An exposed β-strand edge poses a particular chemical problem: its backbone amides and carbonyls need partners in exact register, while the side chains nearby must also be accommodated. The target here, a thioesterase family protein from Ophiostomataceae, presented such an edge beside a polar patch of loop and helix. The binder was a 63-residue miniprotein. All structures and outcomes below were computed with a structural model, and remain plausible predictions unverified by experiment.

Target sequence: MPSIAHLKARKRDDYPFILDYRTRWADNDMYAHMNNSIYNFLFDSVVNTYLIQNSPDNIFDPARRTPQYGMVVHSHTDYFASISFPEVAELGLRVKRLGASSVHYEIGLFSQSVDQVRAVGVFVQVFVDAATNRPNAQTGMHPKLREGLEKIHLKLPGDDEEEAAEAREKVAAKSRL

Starting binder: RYYRLEIDFEKGKIRIYLDDGRYFYYDKNKKSWHSAYNGEDLKDLSEETLEILEEAQKIFKWN

Co-folded model of the target and the binder:
């Protein structure tokens, strides 16, 4: 995992794509903060907005038949500070990992005009053929989806440490052998 | 206050990691929260921690 310090140091300029979201009264729970369950809806929205706007030839259009869609398999979010109505959220997006059929997005959530990141999320999709609901064994993700995602694929501080920590954890899990 | 929420959508599990090193997980089959390290009774948790757990379990629309 990247250290918490690296994540807390994320800036708007780290993210090639940013989407504004005006928070709603209903986003707050009874504790007067955006409910932590709402964040995944926002992450899903920014990811799909990017795919619609930036995939060549309108290959991803949920209002029409698309050859593939992203199935969400995992998310995790580091919360540093809450956000509440009537703040305006700014959701910055990058691709941190891009596999044959999988994509790991990172989303930085900021409040408008406040520099400190409020939350950093990772959202993991596996692209599957709409006809089968399974990854395409020959091509992986559609080339036009990949082309769009490559435009925002970049490395940030902490990514290498995260990969190393994951590798150590896999070795530790196998230590009984 | 820092915390991490982690969701495995395929297995239907939620994990919460706190800044003091404790973590909890929700098992939707058992419909309950569990402490991973010491079997602590959830009765001793702070109000803020209980709020975080309560909000997170709504992700799967638990009754």
């Amino acid at each position: 995992m990247p250290s918490i310090a690296h994540l807390k140091a994320r800036k708007r300029d780290d993210y090639p794509f940013i989407l504004d979201y005006r928070t709603r009264w209903a986003d707050n729970d009874m504790y007067a903060h955006m409910n932590n369950s709402i964040y995944n809806f926002l992450f899903d929205s920014v990811v799909n907005t990017y795919l619609i706007q930036n995939s060549p030839d309108n290959i991803f259009d949920p209002a029409r038949r698309t050859p593939q869609y992203g199935m969400v398999v995992h998310s995790h979010t580091d919360y540093f500070a809450s956000i509440s109505f009537p703040e305006v959220a700014e959701l910055g997006l990058r691709v941190k990992r891009l596999g044959a059929s999988s994509v790991h997005y990172e989303i930085g959530l900021f409040s408008q005009s406040v520099d400190q990141v409020r939350a950093v999320g990772v959202f993991v999709q596996v692209f599957v053929d709409a006809a089968t609901n399974r990854p395409n064994a020959q091509t992986g993700m559609h080339p036009k989806l990949r082309e769009g995602l490559e435009k925002i694929h970049l490395k940030l501080p902490g990514d290498d440490e995260e990969e190393a920590a994951e590798a150590r954890e896999k070795v530790a899990a196998k230590s009984r052998l | 206050r820092y915390y991490r929420l982690e969701i495995d959508f395929e297995k239907g599990k939620i994990r919460i990691y706190l800044d003091d090193g404790r973590y909890f997980y929700y098992d939707k089959n058992k419909k309950s929260w569990h402490s991973a390290y010491n079997g602590e009774d959830l009765k001793d948790l702070s109000e803020e921690t209980l709020e975080i757990l309560e909000e997170a379990q709504k992700i799967f629309k638990w009754n």

The binder's first strand paired with the target strand running from V72 to Y79, while its helix lay against target D29, Y31, N35, N36 and S37. Each design was compared with the baseline, the best sequence up to that point. Swaps always refer to binder residues.

The first design was R1G/F9Y. R1 had only grazed target Y79 and F80, while F9, in the loop after the strand, rested against target V72, V73 and H74. The pair outperformed the start in silico and became the baseline. Y9 kept the ring contacts and the backbone bond to V73, and added a hydrogen bond to target S75. That bond plausibly helped, although the glycine's share was not isolated.

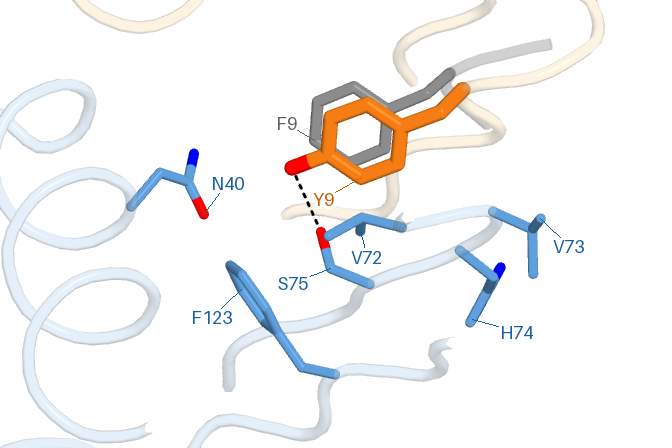
F9Y beside target N40, V72, V73, H74 and S75, with the old side chain gray, the new one orange and target residues blue. Only one of the repeated predictions is pictured each time, with dashes for its possible hydrogen bonds; the text follows the consensus of the predictions, so the two can differ.

Y3H/I7V altered the pairing strand. Y3 had hydrogen-bonded to target N36 and met Y79 through both ring and backbone; I7 made backbone bonds to target H74 and S75. The design was computed to be unfavorable. Both new residues preserved those contacts, but the helix lost the backbone bonds from binder I52 and A56 to target N36. Smaller side chains may have supported the helix less well.

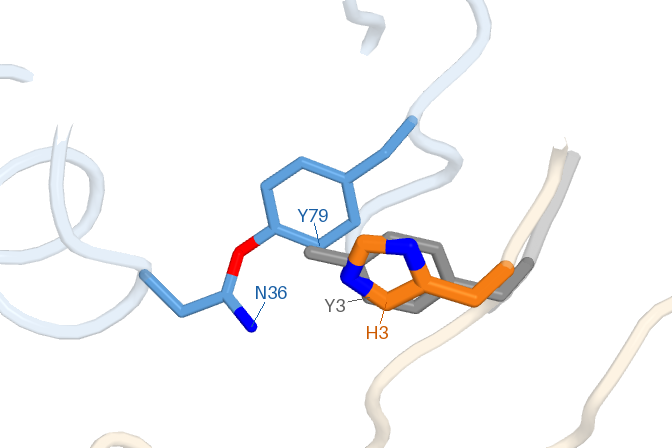
Y3H with target N36 and Y79.

I7Y changed only the residue whose backbone bonded to target H74 and S75. It was predicted to be helpful and was carried forward. Tyrosine made the same bonds, while binder R4 gained contact with target M1 and a hydrogen bond to H76, and binder E6 and I59 lost contacts. The ring may have filled space between strand and helix, but its own contacts did not explain the gain.

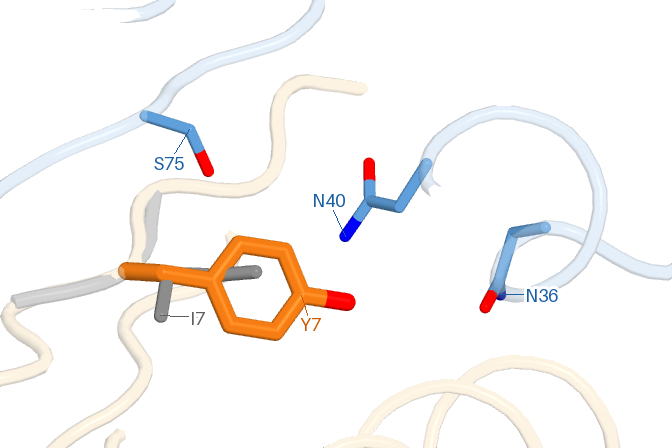
I7Y with target N36, N40 and S75.

D8L replaced an aspartate that merely brushed target V73. The swap was computed to be strongly unfavorable. Leucine hardly reached target H74, and the neighbors on either side lost backbone bonds, Y7 to target H74 and Y9 to V73. The aspartate probably mattered for the shape of the strand's end.

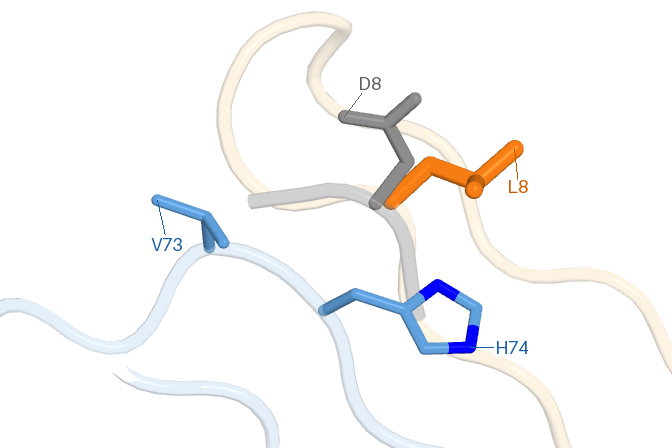
D8L with target V73 and H74.

In R4K/E48A, the original arginine had touched target M1, hydrogen-bonded to H76 and formed a salt bridge with D78; E48, on the helix, leaned on target Y31. This design underperformed the baseline in silico. Lysine still lay against H76 and D78 but made neither polar bond, and alanine lost Y31. Arginine's broad guanidinium seemed better suited to spanning the two residues, though either swap could have been responsible.

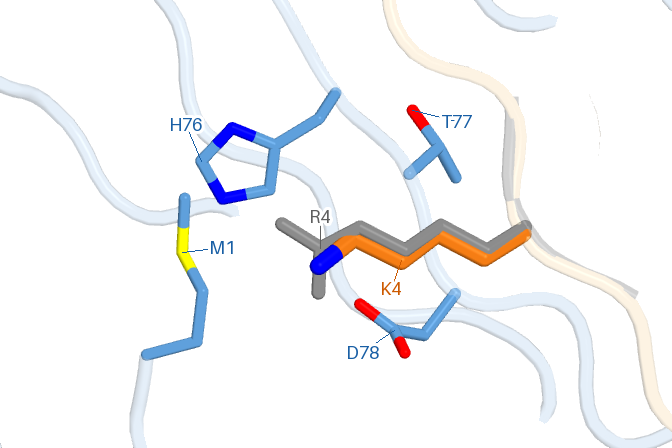
R4K with target M1, H76, T77 and D78.

E10Y/E48A exchanged two glutamates, one in a loop against target V73 and the other against target Y31. The combination was predicted to be harmful. Tyrosine scarcely met V73, and alanine again fell short of Y31. Two unfavorable designs now shared E48A, which cast suspicion on it without separating it from its partners.

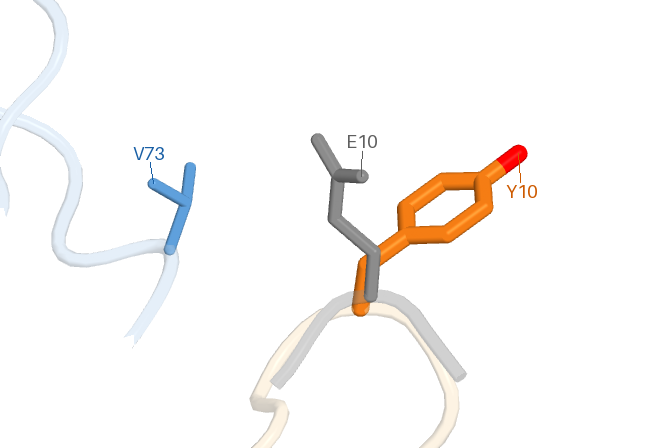
E10Y with target V73.

L5S/W62M involved both strand and helix. L5 had nestled against target N36 and Y79 while its backbone paired with T77, and W62 covered target S37 and F41. The computed effect was unfavorable. Serine gained a hydrogen bond to Y79 but left N36, methionine left F41, and the helix backbone lost its bonds to N36. The new hydrogen bond apparently could not repay the lost nonpolar bulk.

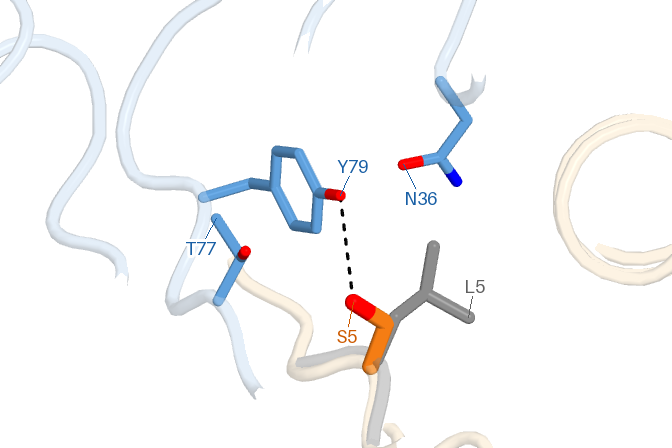
L5S with target N36, T77 and Y79.

L5K/E6K placed lysines at that same leucine and at E6, which had lain against target H76. The design underperformed badly in silico, and the model could not place it on the target with confidence. No new contacts could therefore be assigned. Burying a charge where leucine had met target N36 and Y79 was a likely cost, but the charge reversal at position 6 may also have contributed.

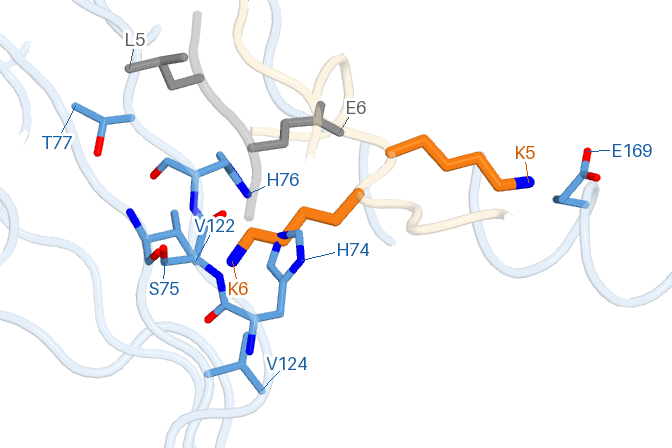
L5K/E6K laid onto the baseline's pose, with target H74, S75, H76 and T77.

E51M/E55R changed two helix glutamates that sat near the like charge of target D29. E51 also touched target M30 and Y31, while E55 touched N35 and hydrogen-bonded to the backbone of N36. The pair was predicted to be very harmful. Arginine did form a salt bridge with D29, but it bonded to the backbone of target M34 instead, and the bonds from binder I52 and A56 to N36 disappeared. Methionine retained only Y31. Complementary charge seemed a poor trade for the helix's hold on N36.

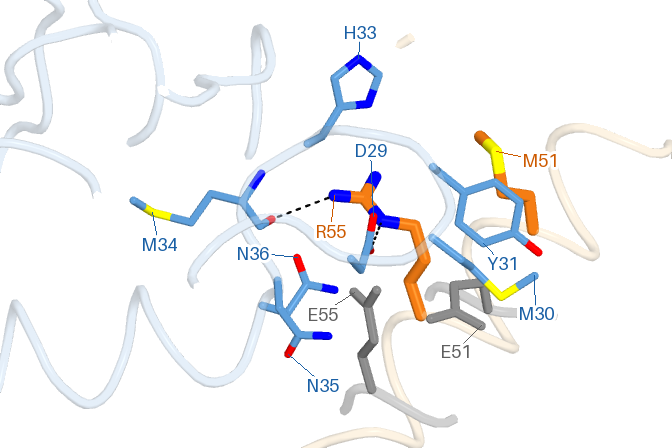
E51M/E55R with target D29, M30, Y31, M34, N35 and N36.

L5N/Y9K replaced the leucine against target N36 and Y79 together with the tyrosine spanning target V72 to S75. This was computed to be highly unfavorable, and no reliable bound arrangement emerged. Removing two largely nonpolar anchors at once probably left the strand unsupported, although their shares could not be separated.

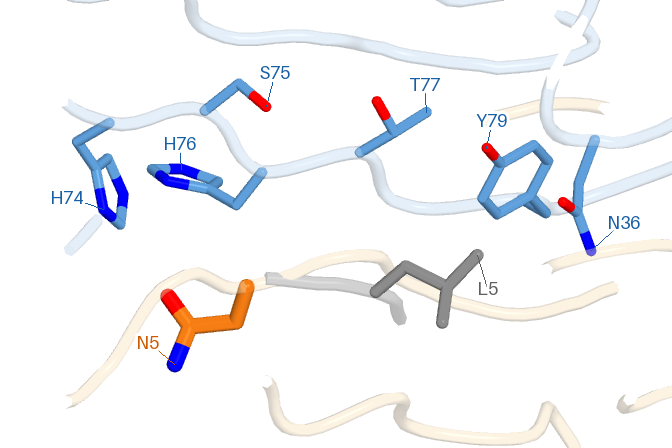
L5N from the variant laid onto the baseline's pose, with target N36, T77 and Y79.

Y3H/W62S swapped the aromatic residues that rested on target Y79 and on target S37 and F41, respectively. It underperformed in silico. Histidine kept Y79 and added a hydrogen bond to target N36, but serine made no lasting contact. The helix also lost its backbone bonds to N36 and the contact between binder I59 and target N40, suggesting that it sat less securely.

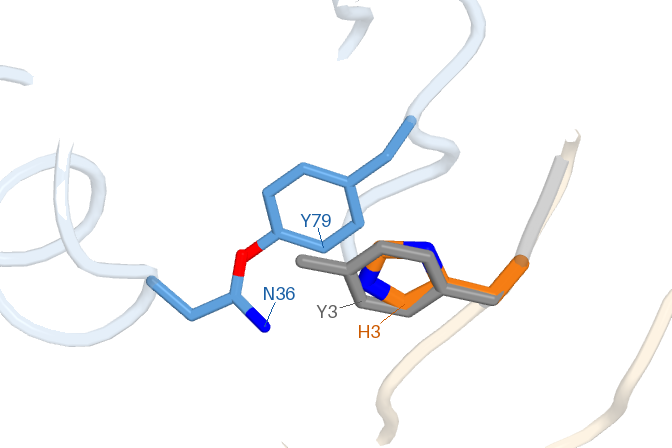
Y3H with target N36 and Y79.

E47Y concerned a helix residue at the fringe of target Y31. The swap was predicted to be harmless but no real help, so the baseline stood. Tyrosine settled against Y31, and binder Y9 gained a hydrogen bond to target N40. Extra contact at the rim evidently did not guarantee a better design.

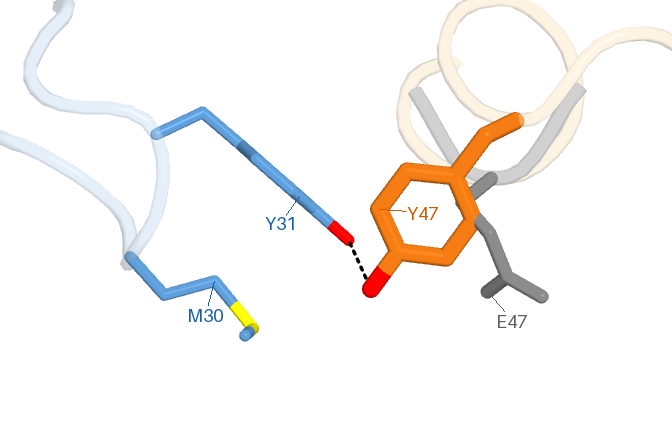
E47Y with target M30 and Y31.

Y9T acted alone on the residue that covered target V72 to S75 and hydrogen-bonded to S75. Its predicted effect was severely harmful. Threonine bonded to the backbone of V72 and V73 but lost H74 and S75, and binder Y7 lost its bond to H74. A small hydroxyl-bearing side chain apparently could not replace the ring's reach and surface.

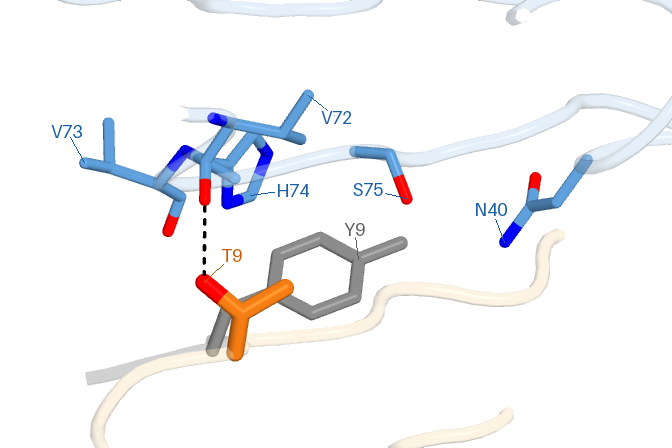
Y9T with target N40, V72, V73, H74 and S75.

D8V revisited the aspartate on the margin of target V73. It was computed to be unfavorable, though less so than leucine. Valine only skimmed target V73 and H74, while binder E10 lost V73 and R4 lost its hydrogen bond to H76. Both hydrophobic replacements fitted the idea that this position served local structure and was better left polar.

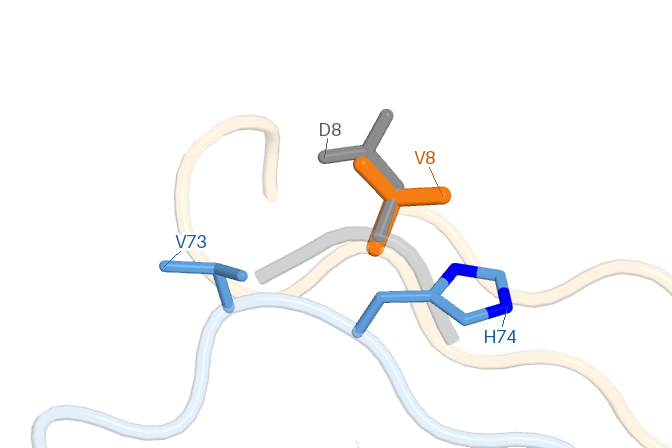
D8V with target V73 and H74.

E55Q/K58E changed the glutamate wedged beside target D29, N35 and N36, along with a lysine that had no persistent target contact. The design outperformed the baseline in silico and replaced it. Glutamine kept the bond to the N36 backbone and hydrogen-bonded to D29, while E58 bonded to target N35 and S37. Unlike arginine, the amide could remove the repulsion while preserving glutamate's shape. Either swap, or both, could have produced the gain.

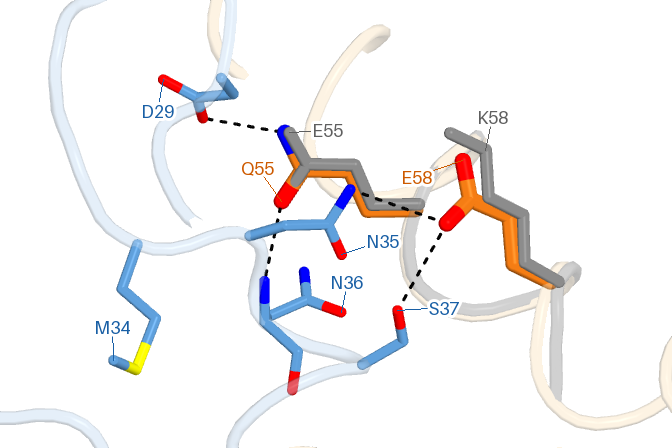
E55Q/K58E with target D29, N35, N36 and S37.

Y3H/E48K altered the residues resting against target Y79 and Y31, respectively. It underperformed the new baseline by a wide margin in silico. Histidine retained Y79 and bonded to target N36, but lysine lost Y31, and the helix gave up its backbone bonds to N36 and its contact through I59 with target S37. A shifted helix was a plausible cause.

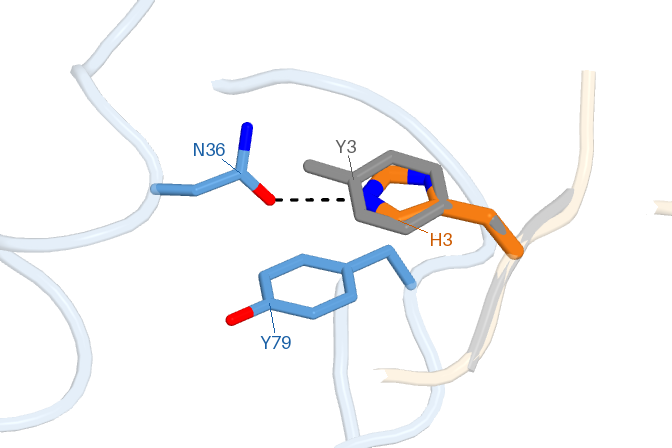
Y3H with target N36 and Y79.

Y3H/Y7V replaced two strand tyrosines, one paired with target Y79 and the other with target H74 and S75. The result was computed to be strongly unfavorable. Strand pairing survived, yet binder L5, I52 and A56 all lost touch with target N36. The rings may have helped arrange the binder around that asparagine.

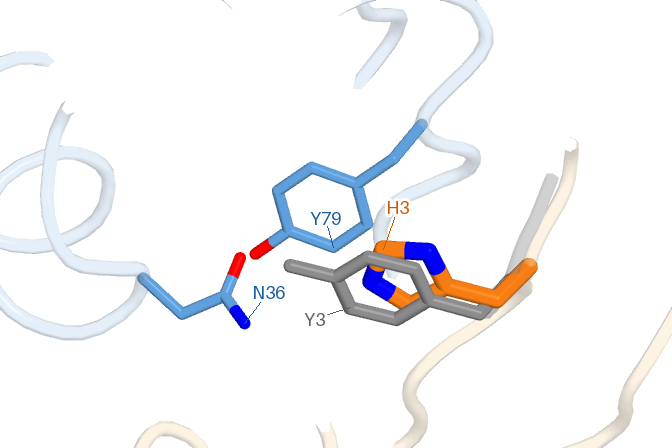
Y3H with target N36 and Y79.

Y7V by itself changed the residue bonded through its backbone to target H74 and S75. It was predicted to be harmful, but less so than with Y3H, implying that the histidine carried its own cost. The backbone bonds remained, while binder E48 lost target Y31 and I59 lost target N40. This again suggested that bulk at position 7 supported the helix indirectly.

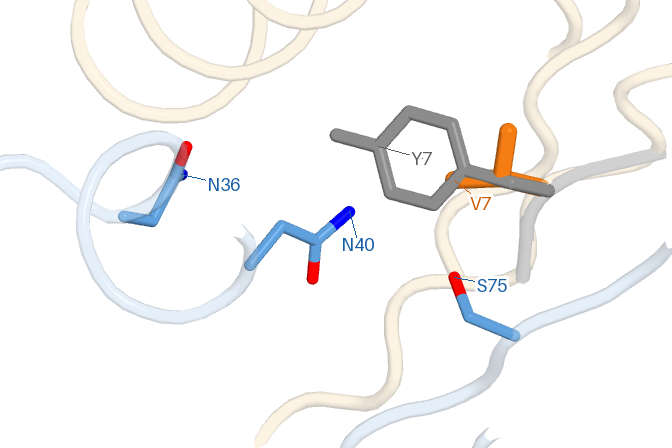
Y7V with target N36, N40 and S75.

The best design overall carried R1G/I7Y/F9Y/E55Q/K58E. It far outperformed the start in silico, and its interface was predicted with confidence.

Final binder: GYYRLEYDYEKGKIRIYLDDGRYFYYDKNKKSWHSAYNGEDLKDLSEETLEILEQAQEIFKWN

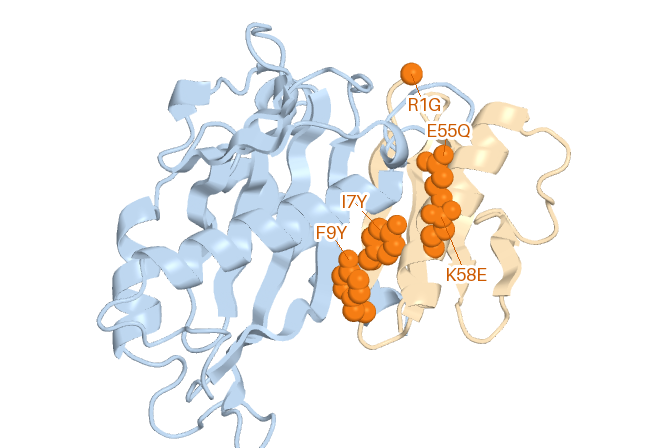
The final complex, with the target pale blue, the binder pale orange and side chains that differ from the start as orange spheres.

Taken together, the predictions favored a strand paired through binder positions 3, 5, 7 and 9 with target Y79, T77, S75 and V73. Along it they favored tyrosine at 3 and 7, nonpolar leucine at 5, arginine at 4 to span target H76 and D78, and tyrosine at 9 to cover the strand's end and bond to S75. On the helix, they favored glutamate at 48 against target Y31, neutral glutamine at 55 beside D29, glutamate at 58 toward N35 and S37, and tryptophan at 62 over F41, with the backbone at 52 and 56 bonded to N36. Several of these preferences rested only on paired swaps.

The predictions disfavored smaller replacements for the aromatic residues, polar or charged residues at 5, and hydrophobic residues at 8. They also weighed against gaining a salt bridge or hydrogen bond at the expense of the helix's seat on target N36.